Engineer: The target is an SH3b domain-containing protein from Mesorhizobium: MKFRFHAAAAFAVASTVLAFIGQSHATVFAAWQVTNLPFGDTLNVRKYPAGSSQRQAAYPNGAVLQMTGRCTGGINLLDIGKQPVWKQEQKIRYRWCEVWHDPAQNGNFVTGWVYGKYITPH

The starting design is a 65-residue minibinder: MTEEERQEQVKKAEEAIEALEKLPDSEEVRFFLVVAKELLEEAGEGGERAKVSLNFIIARIKQLQ

The two are predicted to dock like this:
Amino acid sequence: MKFRFHAAAAFAVASTVLAFIGQSHATVFAAWQVTNLPFGDTLNVRKYPAGSSQRQAAYPNGAVLQMTGRCTGGINLLDIGKQPVWKQEQKIRYRWCEVWHDPAQNGNFVTGWVYGKYITPH
Amino acid sequence: MTEEERQEQVKKAEEAIEALEKLPDSEEVRFFLVVAKELLEEAGEGGERAKVSLNFIIARIKQLQ
């Protein structure tokens, strides 16, 4: 009996393309996108920066909200915009951030607060 | 993005910056001025990010005037 050796050539395609998202120079984002919510969930925009505060509206993943630049804990987006996007996201993760939105859909923007865990620059 | 669309975004960014510079100094105006200048640079390079943010900034400028 002759065994055929099937060399399973593991094509180690060394995908040597490490896509380093390069450090952007000073980058301050006004538009941030709702992200990382469980399927079917929404991000509440609230009157005050607390989970118990009155809800003004809710937005699904993919919605774009306009930041005022203020977050709780003394964070201002102008100050952190010198850092990479992942670091900016880390700094606001457990903060409430102030946004402009139009819950009445009448062209008049009002401010409210969103939890920073669920937003990323757009 | 077409060249026409790119030039439109560049023009919008330039107009926004000019309008912001005429408004009274405030935290909102300072924030938008930084953002609009970054968006002008990105629009000149063909970035699509400027499209959403500039429309909002322009709408806020009209409310502040």
């Amino acid at each position: 009996m002759k065994f055929r050796f099937h060399a399973a050539a593991a094509f180690a395609v060394a995908s040597t393309v490490l896509a380093f998202i390069g450090q952007s120079h000073a980058t301050v984002f006004a538009a941030w996108q709702v992200t990382n919510l469980p399927f079917g969930d929404t991000l509440n925009v609230r009157k005050y920066p607390a989970g118990s505060s009155q809800r003004q509206a809710a937005y699904p993943n993919g919605a774009v909200l306009q930041m005022t630049g203020r977050c709780t804990g003394g964070i201002n987006l102008l100050d952190i915009g010198k850092q990479p996007v992942w670091k900016q996201e880390q700094k606001i993760r457990y903060r409430w951030c102030e946004v402009w939105h139009d819950p009445a859909q009448n062209g008049n923007f009002v401010t409210g607060w969103v939890y920073g865990k669920y937003i990323t620059p757009h | 993005m077409t060249e026409e669309e790119r030039q439109e975004q560049v023009k919008k960014a330039e107009e926004a910056i000019e309008a912001l510079e005429k408004l009274p100094d405030s935290e909102e105006v300072r924030f938008f001025l930084v953002v609009a200048k970054e968006l002008l640079e990105e629009a000149g390079e063909g970035g699509e990010r400027a499209k959403v943010s500039l429309n909002f900034i322009i709408a806020r400028i009209k409310q502040l005037q």

How does it sit?

Analyst: Every structure and binding outcome here is computed, not measured. The binder uses helices 2 and 3. On helix 2, Phe31 lies against target Val28, Ala30, Thr68, Gly69, Leu77 and Leu78, with binder Val34 and Val35 sharing that patch. On helix 3, Phe56 meets target Gln66, Trp100 and Phe109. Binder Glu28 and Arg60 also rest on that tryptophan.

Engineer: Is the binder's p.Val52Asn variant worse at binding than the start?

Analyst: No, it's predicted to be far better, and becomes the current lead. On helix 3, valine only rests against target His122. Asparagine keeps that contact, hydrogen-bonds to the histidine's backbone, and bonds through its own backbone to target Gln66. Binder Ser53 gains bonds to target Ala31 and Gln66, while binder Arg49 leaves the histidine. A polar residue seems to seat this stretch better.

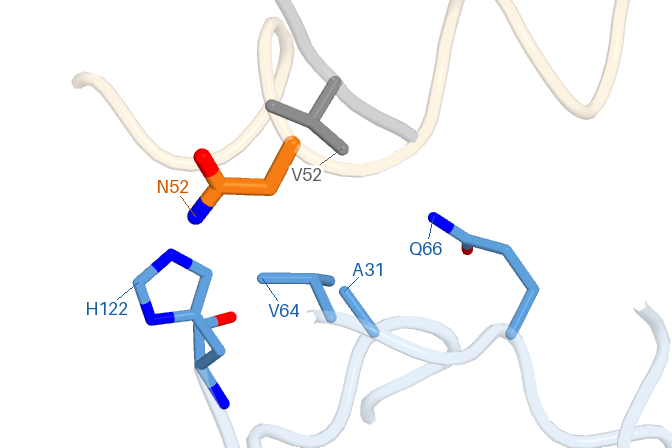
The p.Val52Asn site, old side chain gray and new orange, with target Ala31, Gln66 and His122 in blue. Throughout, dashed lines are the polar contacts of just the one model drawn; the discussion ignores those that don't recur across predictions.

Engineer: Rate p.Glu45Ala: helps, hurts, or neutral?

Analyst: Neutral in the prediction, so it isn't kept. Neither residue at this helix 2 position holds a steady target contact, though binder Gln63 loses its bond to target Gly107.

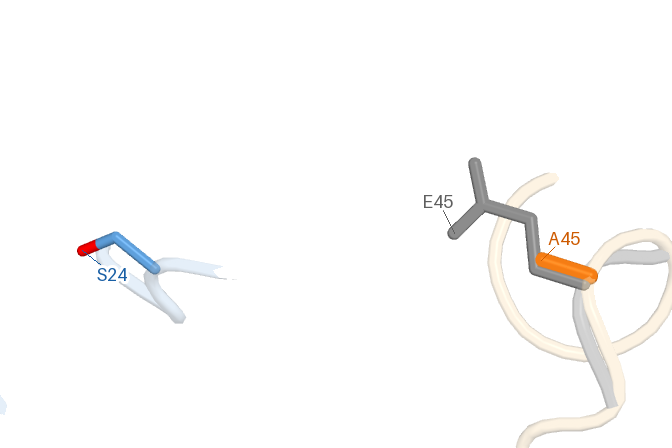
The p.Glu45Ala site with target Ser24.

Engineer: Can p.Glu38Phe be regarded as beneficial for engaging the target?

Analyst: No, it's predicted to be strongly detrimental. Glutamate on helix 2 touches target Ala26 and Val28 and bonds to the latter's backbone. Phenylalanine lies against target Thr27 and Val28 without that bond, and binder Phe31 trades target Leu77 for Met67. The ring's bulk may disturb the helix's fit.

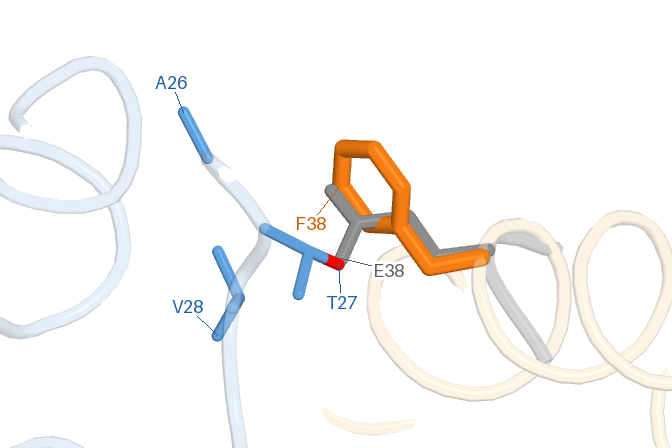
The p.Glu38Phe site with target Ala26, Thr27 and Val28.

Engineer: Is the p.Phe56Pro variant worse at binding than the current lead?

Analyst: Yes, far worse, as modelled. The ring against target Gln66, Trp100 and Phe109 is gone, and the binder can't be placed reliably. Proline lacks the backbone hydrogen a helix relies on, so it may also distort helix 3.

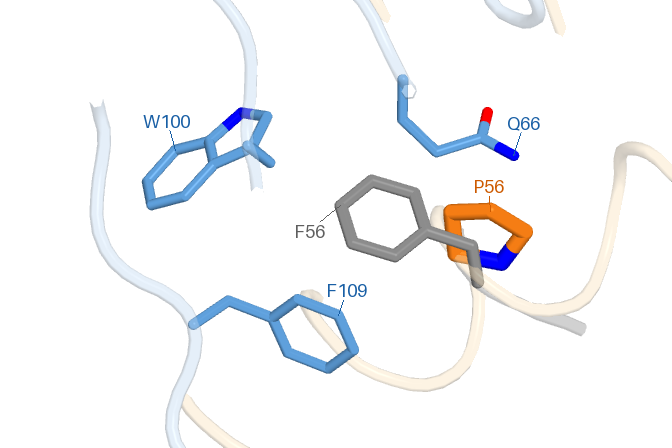
The p.Phe56Pro variant laid onto the earlier pose, with target Gln66, Trp100 and Phe109.

Engineer: Rate p.Phe56Tyr: helps, hurts, or neutral?

Analyst: It hurts predicted binding badly. Tyrosine still meets target Gln66 and Trp100, and bonds to the glutamine's backbone, but leaves target Phe109. Among other shifts, binder Asn52 loses target His122. Accommodating the hydroxyl apparently costs more than its bond returns.

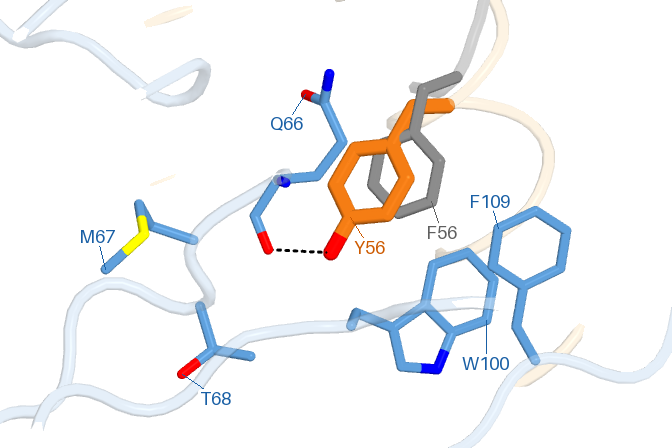
The p.Phe56Tyr site with target Gln66, Trp100 and Phe109.

Engineer: Is p.Glu27Gln + p.Ser53His + p.Arg60Val + p.Gln63Gly beneficial?

Analyst: No, it's computed to be highly detrimental, with no dependable placement. In the current lead, Glu27 forms a salt bridge with target Arg70. The serine bonds to target Ala31 and Gln66, the arginine rests on target Trp100, and the glutamine bonds to target Gly107. Any of these could matter.

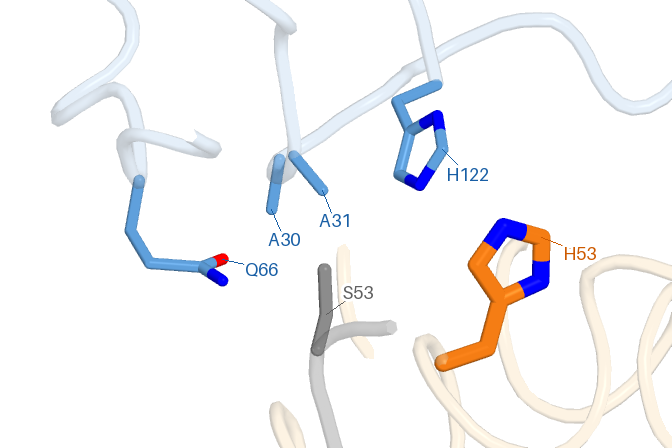
The p.Ser53His site laid onto the earlier pose, with target Ala31, Gln66 and His122.

Engineer: Does p.Glu41His + p.Arg49Val + p.Phe56Thr + p.Arg60Tyr bind worse than the current lead?

Analyst: Yes, far worse by prediction, and its pose is uncertain. Binder Glu41 has no steady contact to lose, but the other replaced residues cover target Phe29, Gln66, Trp100 and Phe109. Losing the binder's Phe56 ring is a plausible cause, though this variant doesn't isolate it.

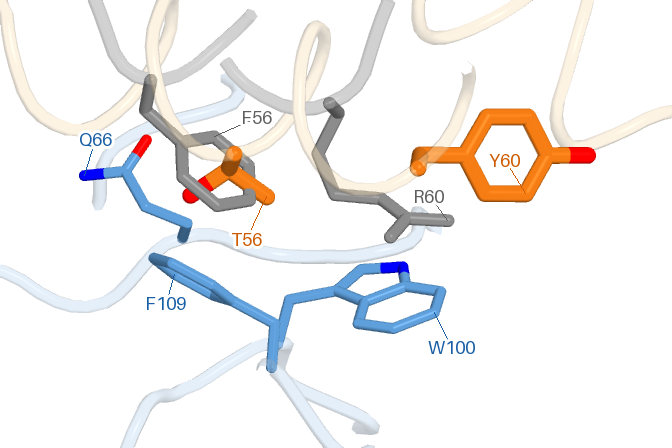
The p.Phe56Thr + p.Arg60Tyr sites with target Gln66, Trp100 and Phe109.

Engineer: Does p.Ser53Asn help, hurt, or do neither?

Analyst: It's expected to hurt. Serine on helix 3 bonds to target Gln66 and the backbone of target Ala31. Asparagine only grazes them, and neighboring binder Asn52 loses its hydrogen bonds too. The spot probably suits a short hydroxyl better than a longer amide.

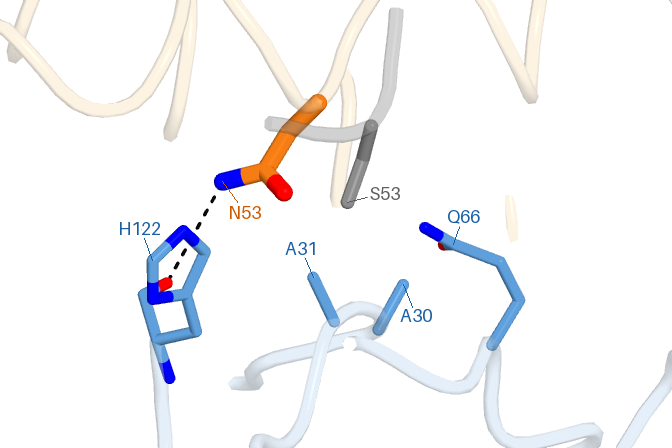
The p.Ser53Asn site with target Ala31, Gln66 and His122.

Engineer: Can p.Glu27Tyr + p.Phe31Tyr + p.Phe32Leu + p.Glu45Ala be regarded as beneficial?

Analyst: Yes, it's predicted to be beneficial, and all four helix 2 mutations enter the current lead. Binder Tyr27 replaces the salt bridge to target Arg70 with packing, and bonds to target Asn76 and the Thr68 backbone. Binder Tyr31 keeps much of the old patch, reaches target Trp100 and bonds to target Met67's backbone. Binder Leu32 settles on the tryptophan that phenylalanine only brushed, while Ala45 has no steady contact. Binder Ala59 and Gln63 also gain target Phe109. The tyrosines may help by combining packing with hydrogen bonds, but credit belongs to the set.

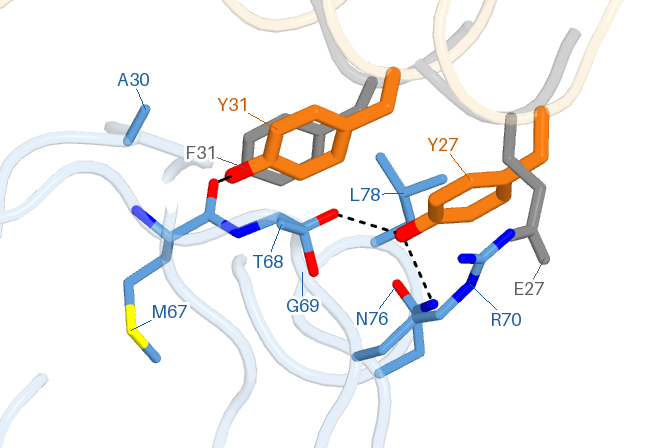
The p.Glu27Tyr + p.Phe31Tyr sites with target Met67, Thr68, Arg70 and Asn76.

Engineer: Is the p.Arg60Asn variant worse at binding than the current lead?

Analyst: Yes, it's modelled as far worse, with no trustworthy pose. Arginine on helix 3 lies against target Trp100. Long, positive side chains suit aromatic faces, and asparagine is probably too short to substitute.

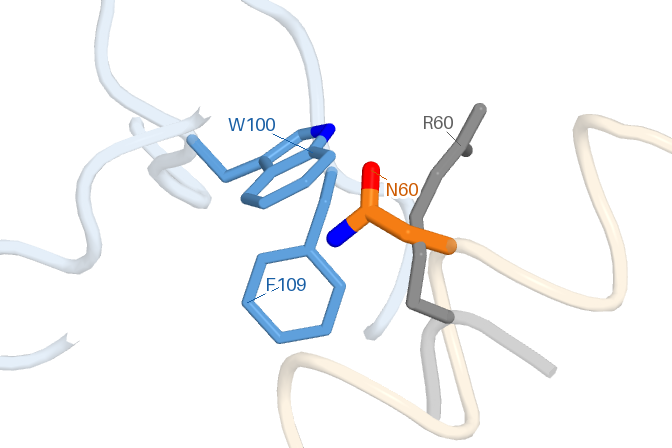
The p.Arg60Asn site with target Trp100 and Phe109.

Engineer: Rate p.Glu42Gln: helps, hurts, or neutral?

Analyst: It hurts greatly in the prediction. Glutamate on helix 2 merely skims target Phe29, and glutamine skims target Thr27. Binder Asn52 and Ser53 lose their bonds to target Gln66, but the local contacts don't explain why removing this charge does that.

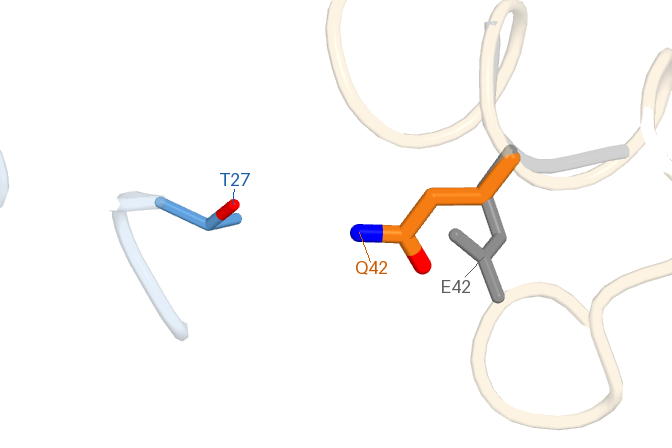
The p.Glu42Gln site with target Thr27, the old binder laid onto the new pose.

Engineer: Is p.Ala59Gly beneficial for engaging the target?

Analyst: No, it's predicted to be detrimental. Alanine's methyl touches target Phe109, and glycine offers no replacement. Binder Gln63 also loses its contact with target Asn108 and its bond to target Phe109. Glycine may additionally loosen the end of helix 3.

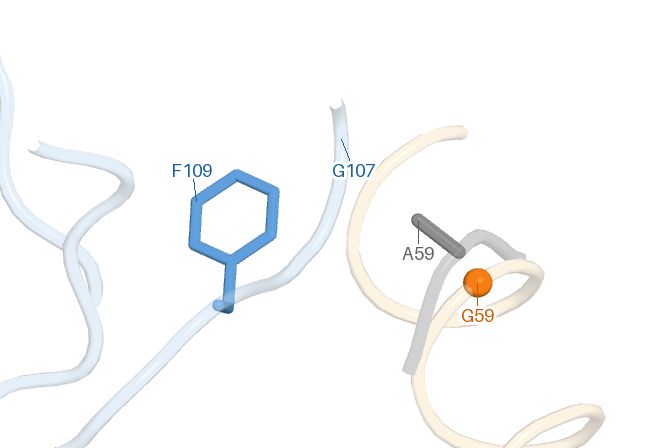
The p.Ala59Gly site with target Gly107 and Phe109.

Engineer: Does p.Glu38Val bind worse than the current lead?

Analyst: No, their predicted binding is comparable, and the lead stands. Glutamate now touches and bonds to target Thr27, whereas valine rests against target Ala26 and Phe29. That hydrogen bond appears replaceable.

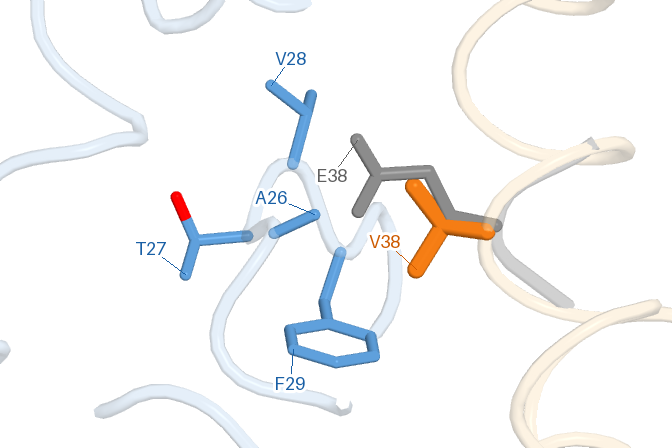
The p.Glu38Val site with target Ala26, Thr27 and Phe29.

Engineer: Rate p.Asn52His: helps, hurts, or neutral?

Analyst: Hurts, as computed. Both residues touch target His122 and bond through their backbone to target Gln66, so the contacts don't account for the drop. The larger ring may simply fit less well.

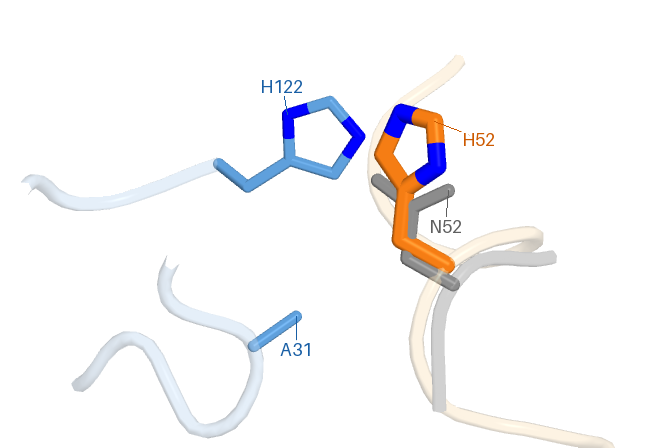
The p.Asn52His site with target Ala31 and His122.

Engineer: Can p.Glu38Gly be regarded as beneficial?

Analyst: Yes, it's predicted to be beneficial, and joins the current lead. Glycine gives up the bond to target Thr27 and hardly reaches it, so no new contact explains the gain. With valine neutral and phenylalanine much worse in an earlier lead, I infer that this spot has little room for bulk.

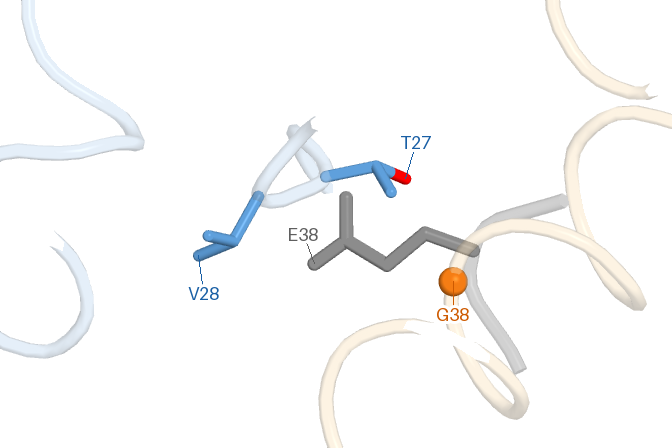
The p.Glu38Gly site with target Thr27 and Val28.

Engineer: Is p.Tyr31Gln + p.Asn52Ala + p.Phe56Ala + p.Gln63Ala worse at binding than the current lead?

Analyst: Yes, far worse in the prediction, with no reliable arrangement. It removes the rings against target Trp100, along with the side chains meeting target His122 and the target's Asn108 and Phe109 loop. Both helices change, so blame can't be assigned singly.

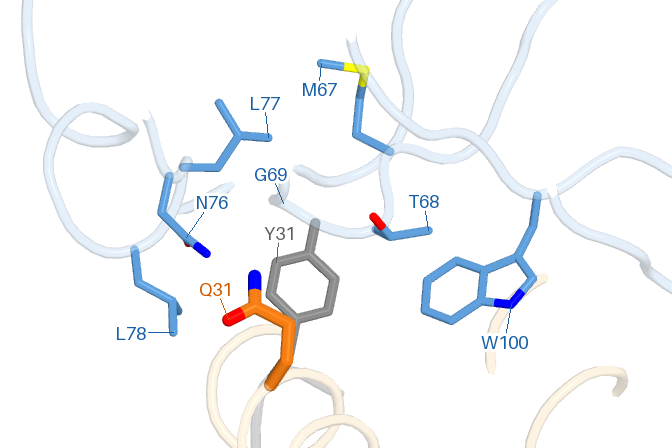
The p.Tyr31Gln site laid onto the earlier pose, with target Met67, Thr68, Leu78 and Trp100.

Engineer: Does p.Glu28Lys help, hurt, or do neither?

Analyst: It hurts modelled binding severely. Lysine keeps glutamate's contact with target Trp100 and adds target Thr68, but the binder shifts. Its Tyr27 loses the bond to target Asn76, and its Tyr31 swaps a bond to target Met67 for one to Phe29, leaving the tryptophan. The charge reversal may push helix 2 into a poorer position.

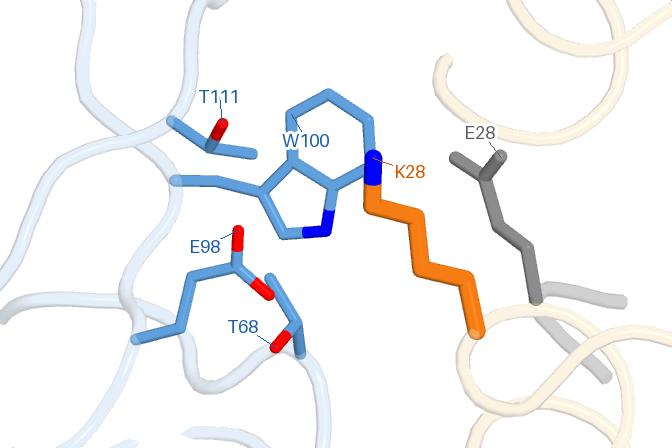
The p.Glu28Lys site with target Thr68, Glu98 and Trp100.

Engineer: Is p.Arg49Tyr beneficial for engaging the target?

Analyst: No, it's expected to be very detrimental. Arginine on helix 3 lies on target Phe29 and bonds to target His122's backbone. Tyrosine touches both without that bond. Binder Asn52 gains a bond to the histidine but loses target Gln66, while binder Leu39 and Ala59 lose target Phe29 and Phe109, respectively. A rigid ring seems a poor substitute for arginine's flexible reach.

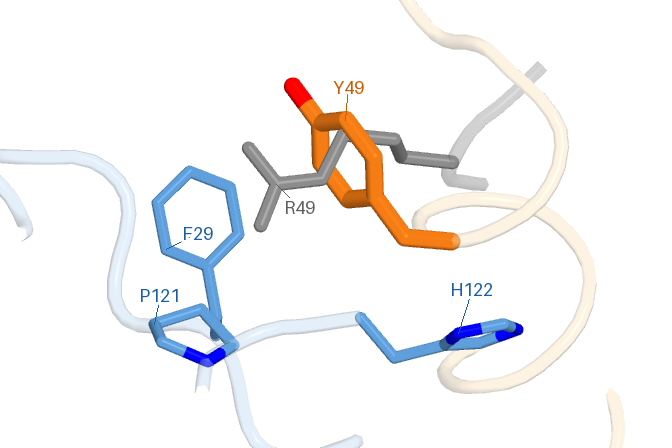
The p.Arg49Tyr site with target Phe29, Pro121 and His122.

Engineer: Does p.Tyr27Leu + p.Val34Pro + p.Phe56Trp + p.Gln63Asp bind worse than the current lead?

Analyst: Yes, it's predicted to be far worse, and its placement is unresolved. Leucine lacks the hydroxyl for bonding to target Thr68 and Asn76. Proline replaces a contact with target Val28 and Leu78 and may kink helix 2. Tryptophan could crowd target Trp100, and aspartate could fall short of target Phe109. These effects can't be separated.

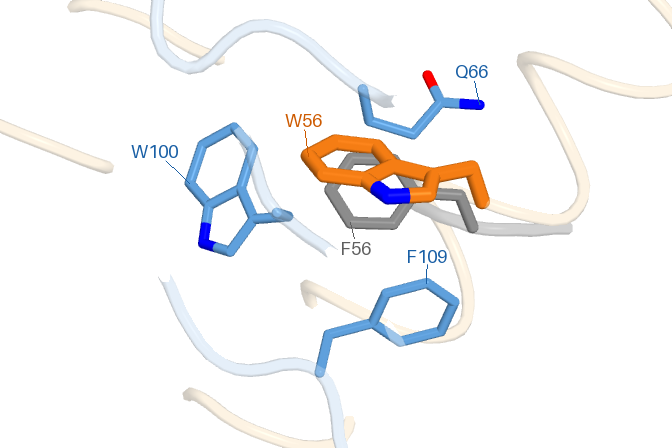
The p.Phe56Trp site laid onto the earlier pose, with target Gln66, Trp100 and Phe109.

Engineer: Which design is best overall?

Analyst: The one carrying p.Glu27Tyr + p.Phe31Tyr + p.Phe32Leu + p.Glu38Gly + p.Glu45Ala + p.Val52Asn. Its predicted binding is far better than the start's, and its interface is modelled with confidence. Its sequence is: MTEEERQEQVKKAEEAIEALEKLPDSYEVRYLLVVAKGLLEEAGAGGERAKNSLNFIIARIKQLQ

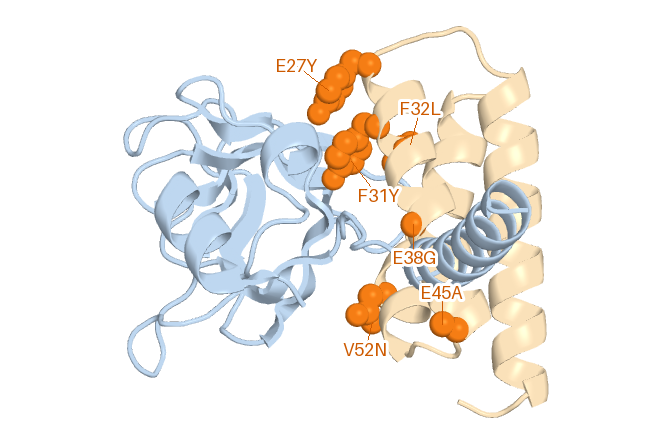
The whole final complex, target pale blue and binder pale orange, with side chains that differ from the start as orange spheres.

Engineer: What does this target want from a binder?

Analyst: The predictions favor packing around target Trp100, bordered by hydrogen bonds to the target's backbone. On binder helix 2, they favor Tyr27, Tyr31 and Leu32 as a set, combining hydroxyl-bearing rings with an aliphatic contact. They also favor glycine at 38 and keeping glutamate at 28 and 42.

On binder helix 3, they favor Arg49 reaching target Phe29 and His122, and compact, polar Asn52 and Ser53 beside target Gln66. The target's Trp100 and Phe109 patch suits a plain phenyl ring at binder position 56, a methyl at 59 and a long arginine at 60.

They disfavor a bulky ring at binder position 38, larger residues at 52 and 53, lysine at 28, glutamine at 42, tyrosine at 49 or 56, proline at 56, glycine at 59 and asparagine at 60. A new hydrogen bond appears worthwhile mainly when the surrounding contacts survive it.